# Substitutions at a nanobody–recombinase interface

The recombinase surface covered by this nanobody comprised a cysteine-containing loop, an adjacent patch of histidines and isoleucines, and a helical face bearing charged side chains. All structures and outcomes were obtained by computation, and none was measured experimentally.

Target sequence: MNKAEKEHMRRVAELGCIICGQPAELHHINNSTMGKRSSNYEVIPLCHIHHRNGGFGIAIHAGLRTWQENHGYEKDLLEEVKKRLELL

Starting nanobody: QVQLQESGGGLVQAGGSLRLSCAASERISSFNSMGWYRQAPGKEREFVAYIISDGPELYADSVKGRFTISRDNAKNTVYLQMNSLKPEDTAVYYCAAFRRLRFLAYRYWGQGTQVTVSS

Modelled complex:
């Protein structure tokens, strides 16, 4: 991971969880563009509850489809993150 | 300017109950989430419970099954019902609200209310 990617990921994490505002981890969005996970620029900030530990319908890793029905599509949330960084 | 006012704290024996209230100066439906954090002396502020607007309630593992968060939109108030209280629940409890606008985010805090659980 190069310096620019590290700085981007740091800036995204500092926004806090996009859902609830608690301290955030980084979630690489589920992107079907390649057979590998999304790039380090395609991250959204989620607290541990919304990322992995909150259960079905709360944590994105517990059920992506239901999570997106509750909170919006990952790509739309990624655009929101990018716009918030631009406004800083 | 958003103001959050906590009430309902106090001294209670272990095993007892308290109900905290957080009155907001704006409609609570305008926040994406509201909830409670707590801070014990010498410790970092920690998540307790949260309501997402029209979404699920969230609880820290340490309070799950004992605490219940709820809201009353007509009274602009969020509640934390705390049952089966333990000495380790002793802390200042803070109401928190989060508002996410299209490209901006704001976080608001109350001044806190003391909860003390004696053994």
């Amino acid at each position: 991971m190069n310096k620019a990617e590290k700085e981007h990921m740091r800036r995204v994490a500092e926004l806090g969880c996009i859902i609830c505002g608690q301290p955030a981890e980084l979630h690489h969005i589920n992107n079907s563009t390649m057979g590998k996970r999304s790039s380090n620029y395609e991250v959204i900030p989620l607290c541990h509850i919304h990322h992995r530990n909150g259960g079905f319908g709360i944590a994105i890793h517990a059920g992506l489809r239901t999570w997106q029905e509750n909170h919006g599509y990952e790509k739309d949330l990624l655009e929101e993150v990018k716009k918030r960084l631009e406004l800083l | 300017q958003v103001q959050l006012q906590e009430s309902g704290g106090g001294l209670v024996q272990a095993g007892g109950s308290l109900r905290l209230s957080c009155a907001a100066s704006e409609r609570i439906s305008s926040f994406n989430s509201m909830g409670w954090y707590r801070q014990a002396p010498g410790k970092e502020r920690e998540f307790v419970a949260y309501i997402i607007s029209d979404g699920p309630e969230l609880y820290a593992d340490s309070v799950k099954g004992r605490f219940t968060i709820s809201r009353d939109n007509a009274k602009n108030t969020v509640y934390l019902q705390m049952n089966s209280l333990k000495p380790e629940d002793t802390a200042v409890y803070y109401c928190a609200a989060f508002r996410r606008l299209r490209f901006l985010a704001y976080r608001y805090w109350g001044q806190g209310t003391q909860v003390t659980v004696s053994s």

Numbering is sequential along each chain and follows no antibody scheme. Initially, the binder's framework met target Q22 and I49, CDR2 reached from the loop to the histidine patch, and CDR3 spanned the loop and the helical face. Each candidate was made from, and compared with, the incumbent, the best design so far.

## 1. A105S

Binder A105, in CDR3, only grazed target R84. Under A105S, the interaction was predicted to be essentially unaffected, and the starting design remained the incumbent. The serine hydrogen-bonded to R84, but such a bond may merely replace one made with water.

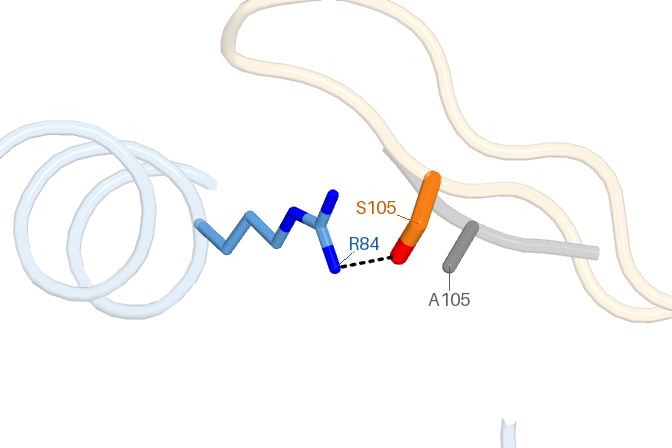
A105S beside target R84, with the old side chain in gray, the new one in orange and target residues in blue. Throughout, dashed lines are the polar contacts of just the one model drawn; a bond that most other predictions lack is treated as absent in the text.

## 2. F103H

Binder F103, also in CDR3, lay against target E80, K83 and L87. For F103H, the model expected binding to hold, and the incumbent stayed. Histidine kept only the K83 contact, suggesting that phenylalanine's broader packing contributed little.

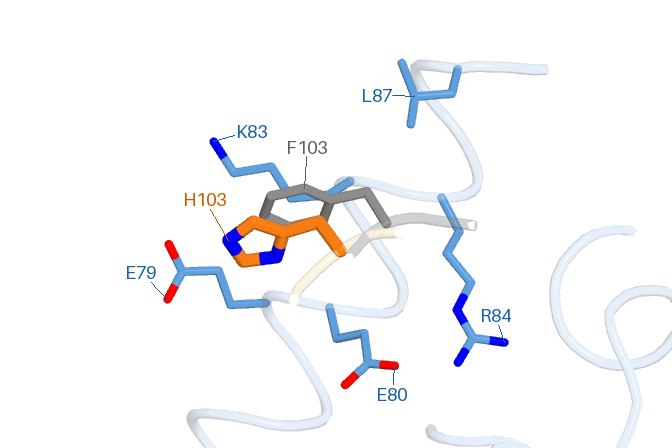
F103H with target E80, K83 and L87.

## 3. F103E+R107S

This candidate replaced binder F103 together with R107, a CDR3 residue hydrogen-bonded to the backbone of target G21. In a word, the prediction was worse, and the pair was dropped. No reliable pose emerged. Repulsion from target E80 and loss of the arginine's bond were both plausible causes.

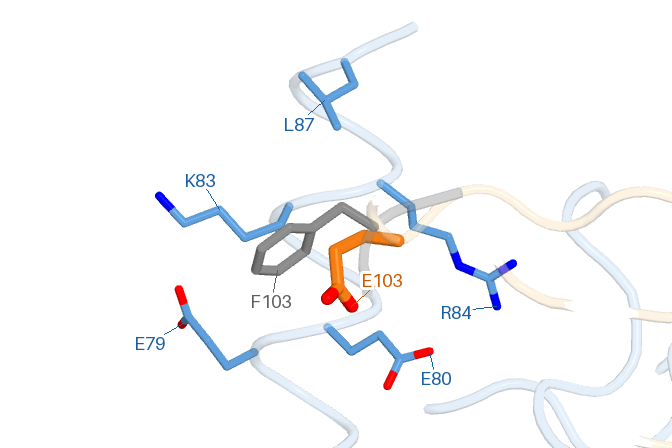
F103E laid onto the earlier design's pose, near target E80, K83 and L87.

## 4. L58D

Binder L58, in CDR2, rested on target I49 and I58. L58D made the nanobody a far better predicted binder and was carried forward. Aspartate retained the I49 contact while the pose shifted: binder S33 gained a hydrogen bond to target Q22, binder Y50 packed against Q22, and binder F47 met target P23. A small acid may have suited the neighbourhood of target H48, although the benefit could have been spread across the rearranged interface.

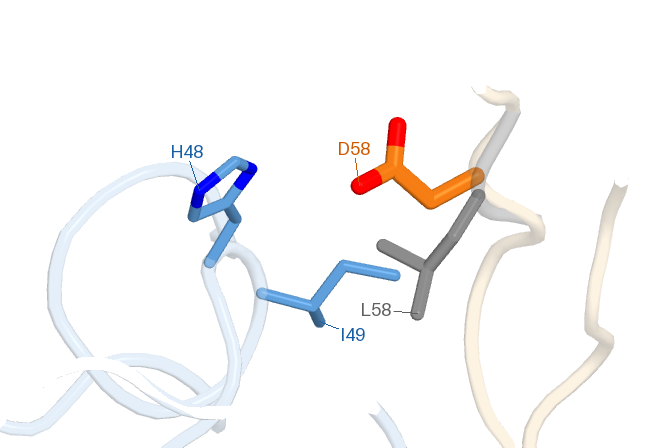
L58D near target H48 and I49, with the old binder laid onto the new pose.

## 5. Y50T+P56L

In the new incumbent's CDR2, Y50 touched target Q22, C47 and I49, while P56 touched I49. According to the model, Y50T+P56L probably impaired recognition, and it was set aside. Threonine contacted only Q22, forming a hydrogen bond, and leucine met target I58. Lost packing around I49 was a likely cost, but this candidate could not apportion it.

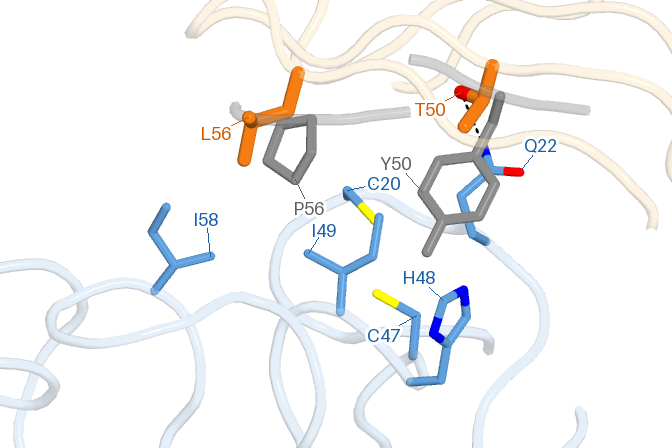
Y50T+P56L with target Q22, C47, I49 and I58.

## 6. I52Y

Binder I52, in CDR2, leaned on target H50. Carrying I52Y, the nanobody was severely impaired in predicted binding, and isoleucine was retained. Tyrosine reached target C20, Q22, I49 and H50, yet binder S33 lost its bond to Q22 and binder Y50 left target C47. The bulky ring apparently gained contacts at its neighbours' expense.

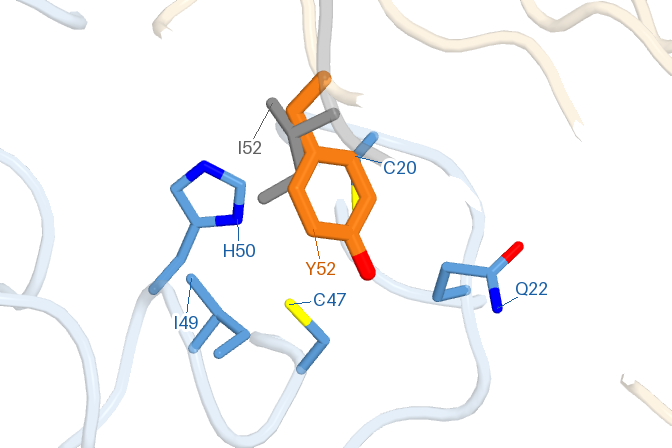
I52Y among target C20, Q22, C47, I49 and H50.

## 7. S33G+M34T

In CDR1, binder S33 hydrogen-bonded to target Q22 and the C20 backbone, whereas binder M34 merely brushed Q22. Under S33G+M34T, the modelled interaction was disfavoured, and neither substitution was kept. Glycine scarcely reached C20, and threonine made no stable contact. Removal of the serine hydroxyl offered a plausible explanation, though its effect was not isolated.

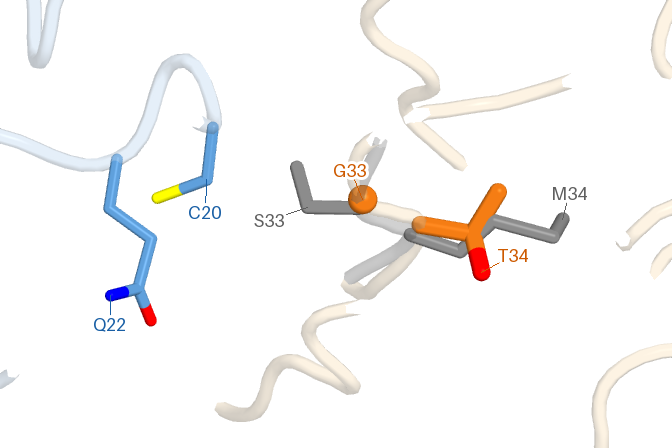
S33G+M34T with target C20 and Q22.

## 8. E57D

Binder E57, in CDR2, made marginal contact with target I49. For E57D, binding was expected to stay about level, and the incumbent stood. The shorter acid had no persistent partner on the target, consistent with a peripheral position.

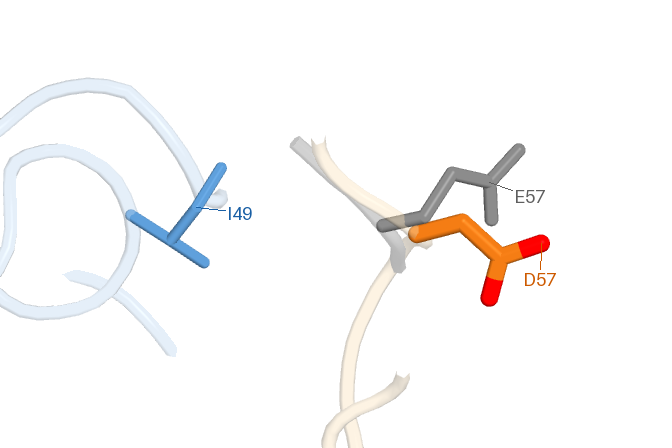
E57D near target I49.

## 9. M34I

Binder M34, at the fringe of target Q22, was next replaced alone. The prediction for M34I was, in a word, neutral, and methionine stayed. Isoleucine made no steady contact. Binder Y37 lost its hydrogen bond to Q22, suggesting that this framework bond was dispensable here.

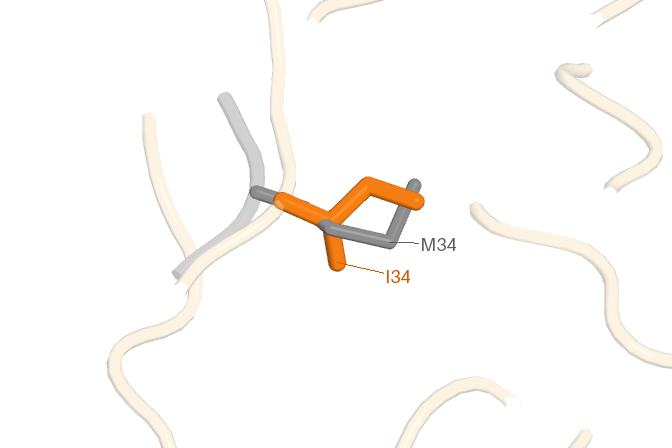
M34I, with no target residue close enough to be drawn.

## 10. D54E

Binder D54, in CDR2, had no consistent contact with the target. Relative to the incumbent, D54E produced a far better predicted binder, and it was carried forward alongside L58D. Glutamate hydrogen-bonded to target H50 and H71 and packed against target I58. Since the charge was unchanged, the likely advantage was reach: an extra methylene brought the carboxylate within range of the histidines.

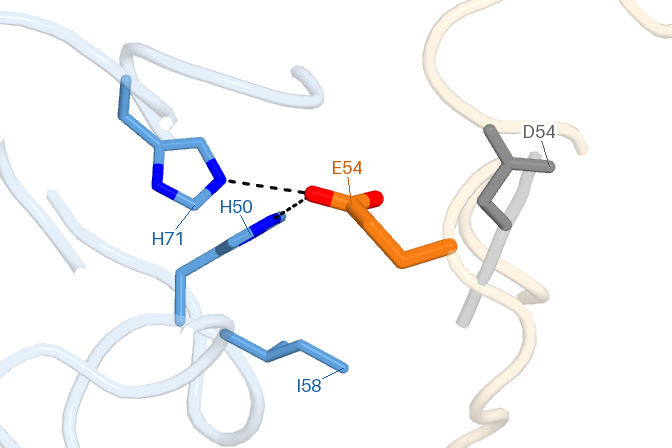
D54E with target H50, I58 and H71.

## 11. I52L

Binder I52 now sat against target C20, I49 and H50. By the model's estimate, I52L probably weakened recognition, and it was not adopted. Leucine kept the same partners, but binder S33, F47 and Y50 lost packing against target Q22, P23 and C47, respectively. Moving the side-chain branch outward may have disturbed the surrounding fit.

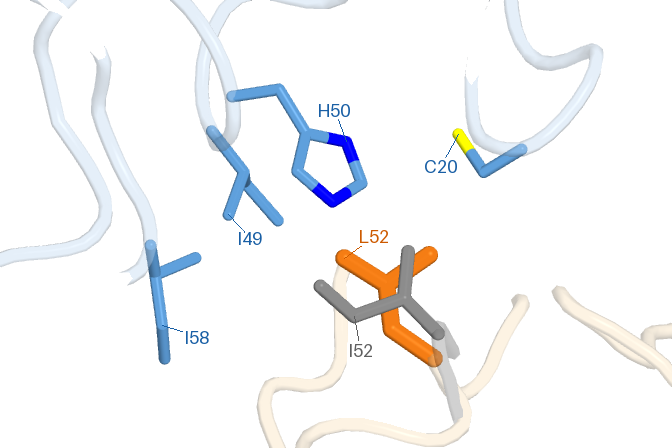
I52L with target C20, I49 and H50.

## 12. S33I

Binder S33 both packed against and hydrogen-bonded to target C20 and Q22. With S33I, the nanobody was greatly impaired in computed binding, and serine was retained. The variant could not be placed with confidence. Isoleucine lacks a hydroxyl and was presumably too large to sit so close to the target loop.

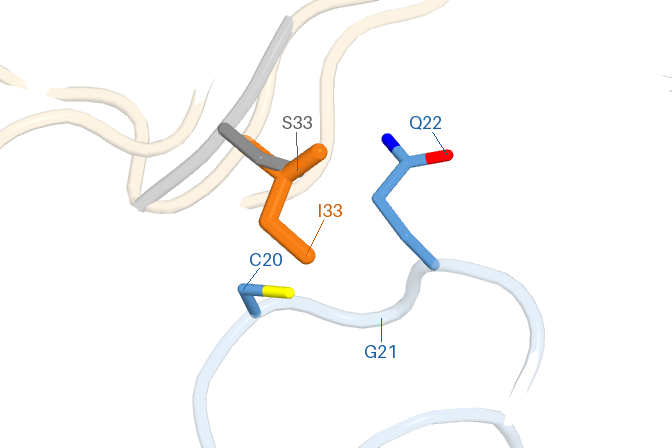
S33I laid onto the earlier design's pose, beside target C20, G21 and Q22.

## 13. A105K+R107K

In the incumbent, binder A105 touched target R84, and binder R107 hydrogen-bonded to the backbones of target L15 and G21. Under A105K+R107K, the interaction was predicted to be disfavoured, and the pair was discarded. Binder K105 bonded to the L15 backbone but brought positive charge close to R84, while binder K107 hardly reached G21. Binder D58 also lost a hydrogen bond to target H48. Repulsion, lost anchoring or both may have been responsible.

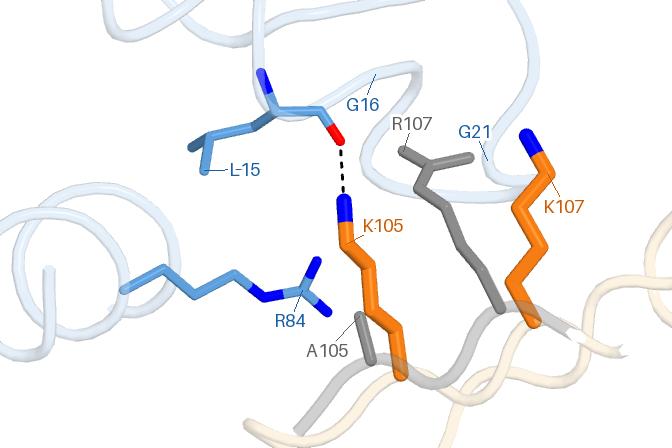
A105K+R107K with target L15, G21 and R84.

## 14. I52T+F103K

Binder I52 contacted target C20, I49 and H50, and binder F103 lay on target E80 and K83. For I52T+F103K, the model expected binding to rise, and both substitutions entered the incumbent. Threonine retained I49 and H50, and lysine retained E80. The contacts alone did not explain the gain. A smaller β-branched residue might have eased the fit, and a positive charge might have complemented E80, but neither was tested alone.

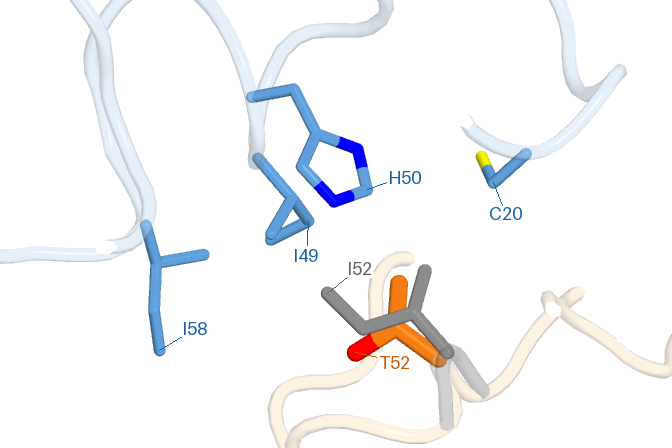
I52T with target C20, I49 and H50.

## 15. D58H

Binder D58 hydrogen-bonded to target H48 and rested against target I49. D58H made the nanobody a far poorer predicted binder than the incumbent, which was retained. Histidine touched both residues but lacked the hydrogen bond. Together with the earlier leucine, this suggested that the site rewarded a compact carboxylate more than packing.

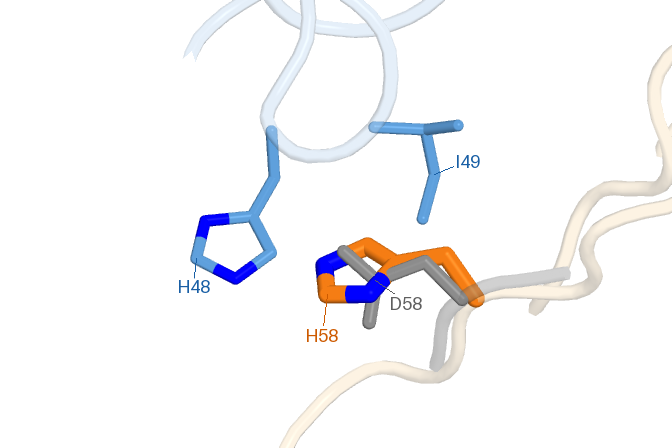
D58H with target H48 and I49.

## 16. S33Y

Binder S33 still held its hydrogen bonds to target C20 and Q22. Per the model, S33Y probably impaired recognition severely, and it was rejected. No dependable pose was obtained. As with isoleucine, crowding was a likely cause, and tyrosine's hydroxyl presumably lay too far out to replace serine's.

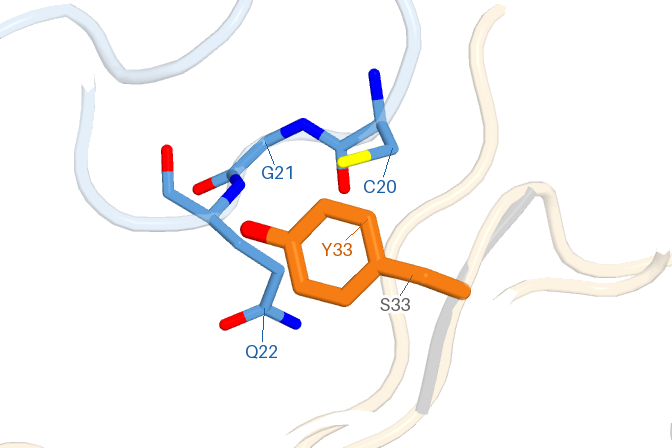
S33Y laid onto the earlier design's pose, beside target C20, G21 and Q22.

## 17. Y50T

Binder Y50, spanning target Q22, C47 and I49, was this time replaced alone. Carrying Y50T, the nanobody was greatly impaired in predicted binding, and tyrosine stayed. Threonine again hydrogen-bonded to Q22 but gave up C47 and I49, and binder N32, S33 and T52 also lost packing. The new bond apparently could not compensate for the ring's broad surface.

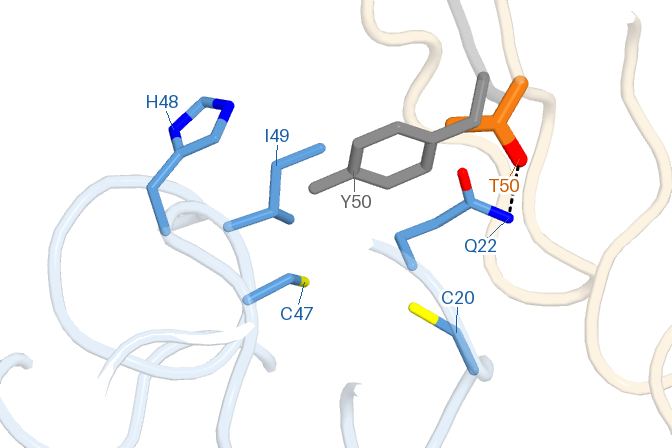
Y50T with target Q22, C47 and I49.

## The final design and the target's preferences

The best design overall carried I52T+D54E+L58D+F103K. It ranked far above the start in predicted binding, and its interface was modelled with confidence.

Final nanobody: QVQLQESGGGLVQAGGSLRLSCAASERISSFNSMGWYRQAPGKEREFVAYITSEGPEDYADSVKGRFTISRDNAKNTVYLQMNSLKPEDTAVYYCAAFRRLRKLAYRYWGQGTQVTVSS

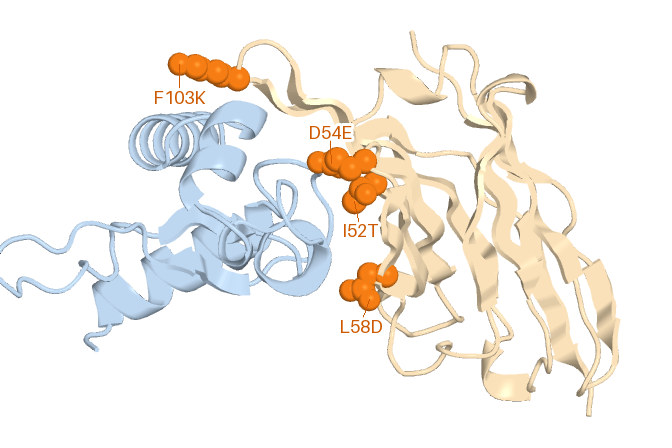
The whole final complex, with the target in pale blue, the binder in pale orange and side chains differing from the start as orange spheres.

The predictions favoured acidic binder residues facing the target's histidines. The largest gains came from aspartate at binder position 58, which ultimately bonded to target H48, and glutamate at 54, long enough to reach target H50 and H71. They also favoured a small serine at binder position 33, bonding to target C20 and Q22, and a broad tyrosine at 50, covering target Q22, C47 and I49. At binder position 52, β-branched isoleucine or threonine appeared preferable to leucine or tyrosine.

The CDR3 evidence was less decisive, because it came largely from paired substitutions. It was consistent with keeping binder R107 against the target loop's backbone and placing lysine at 103 near target E80, while avoiding an acid at 103 or a positive charge at 105, beside target R84. The clearest predicted liabilities in the binder were added bulk at 33 or 52, loss of the ring at 50 and loss of the carboxylate at 58.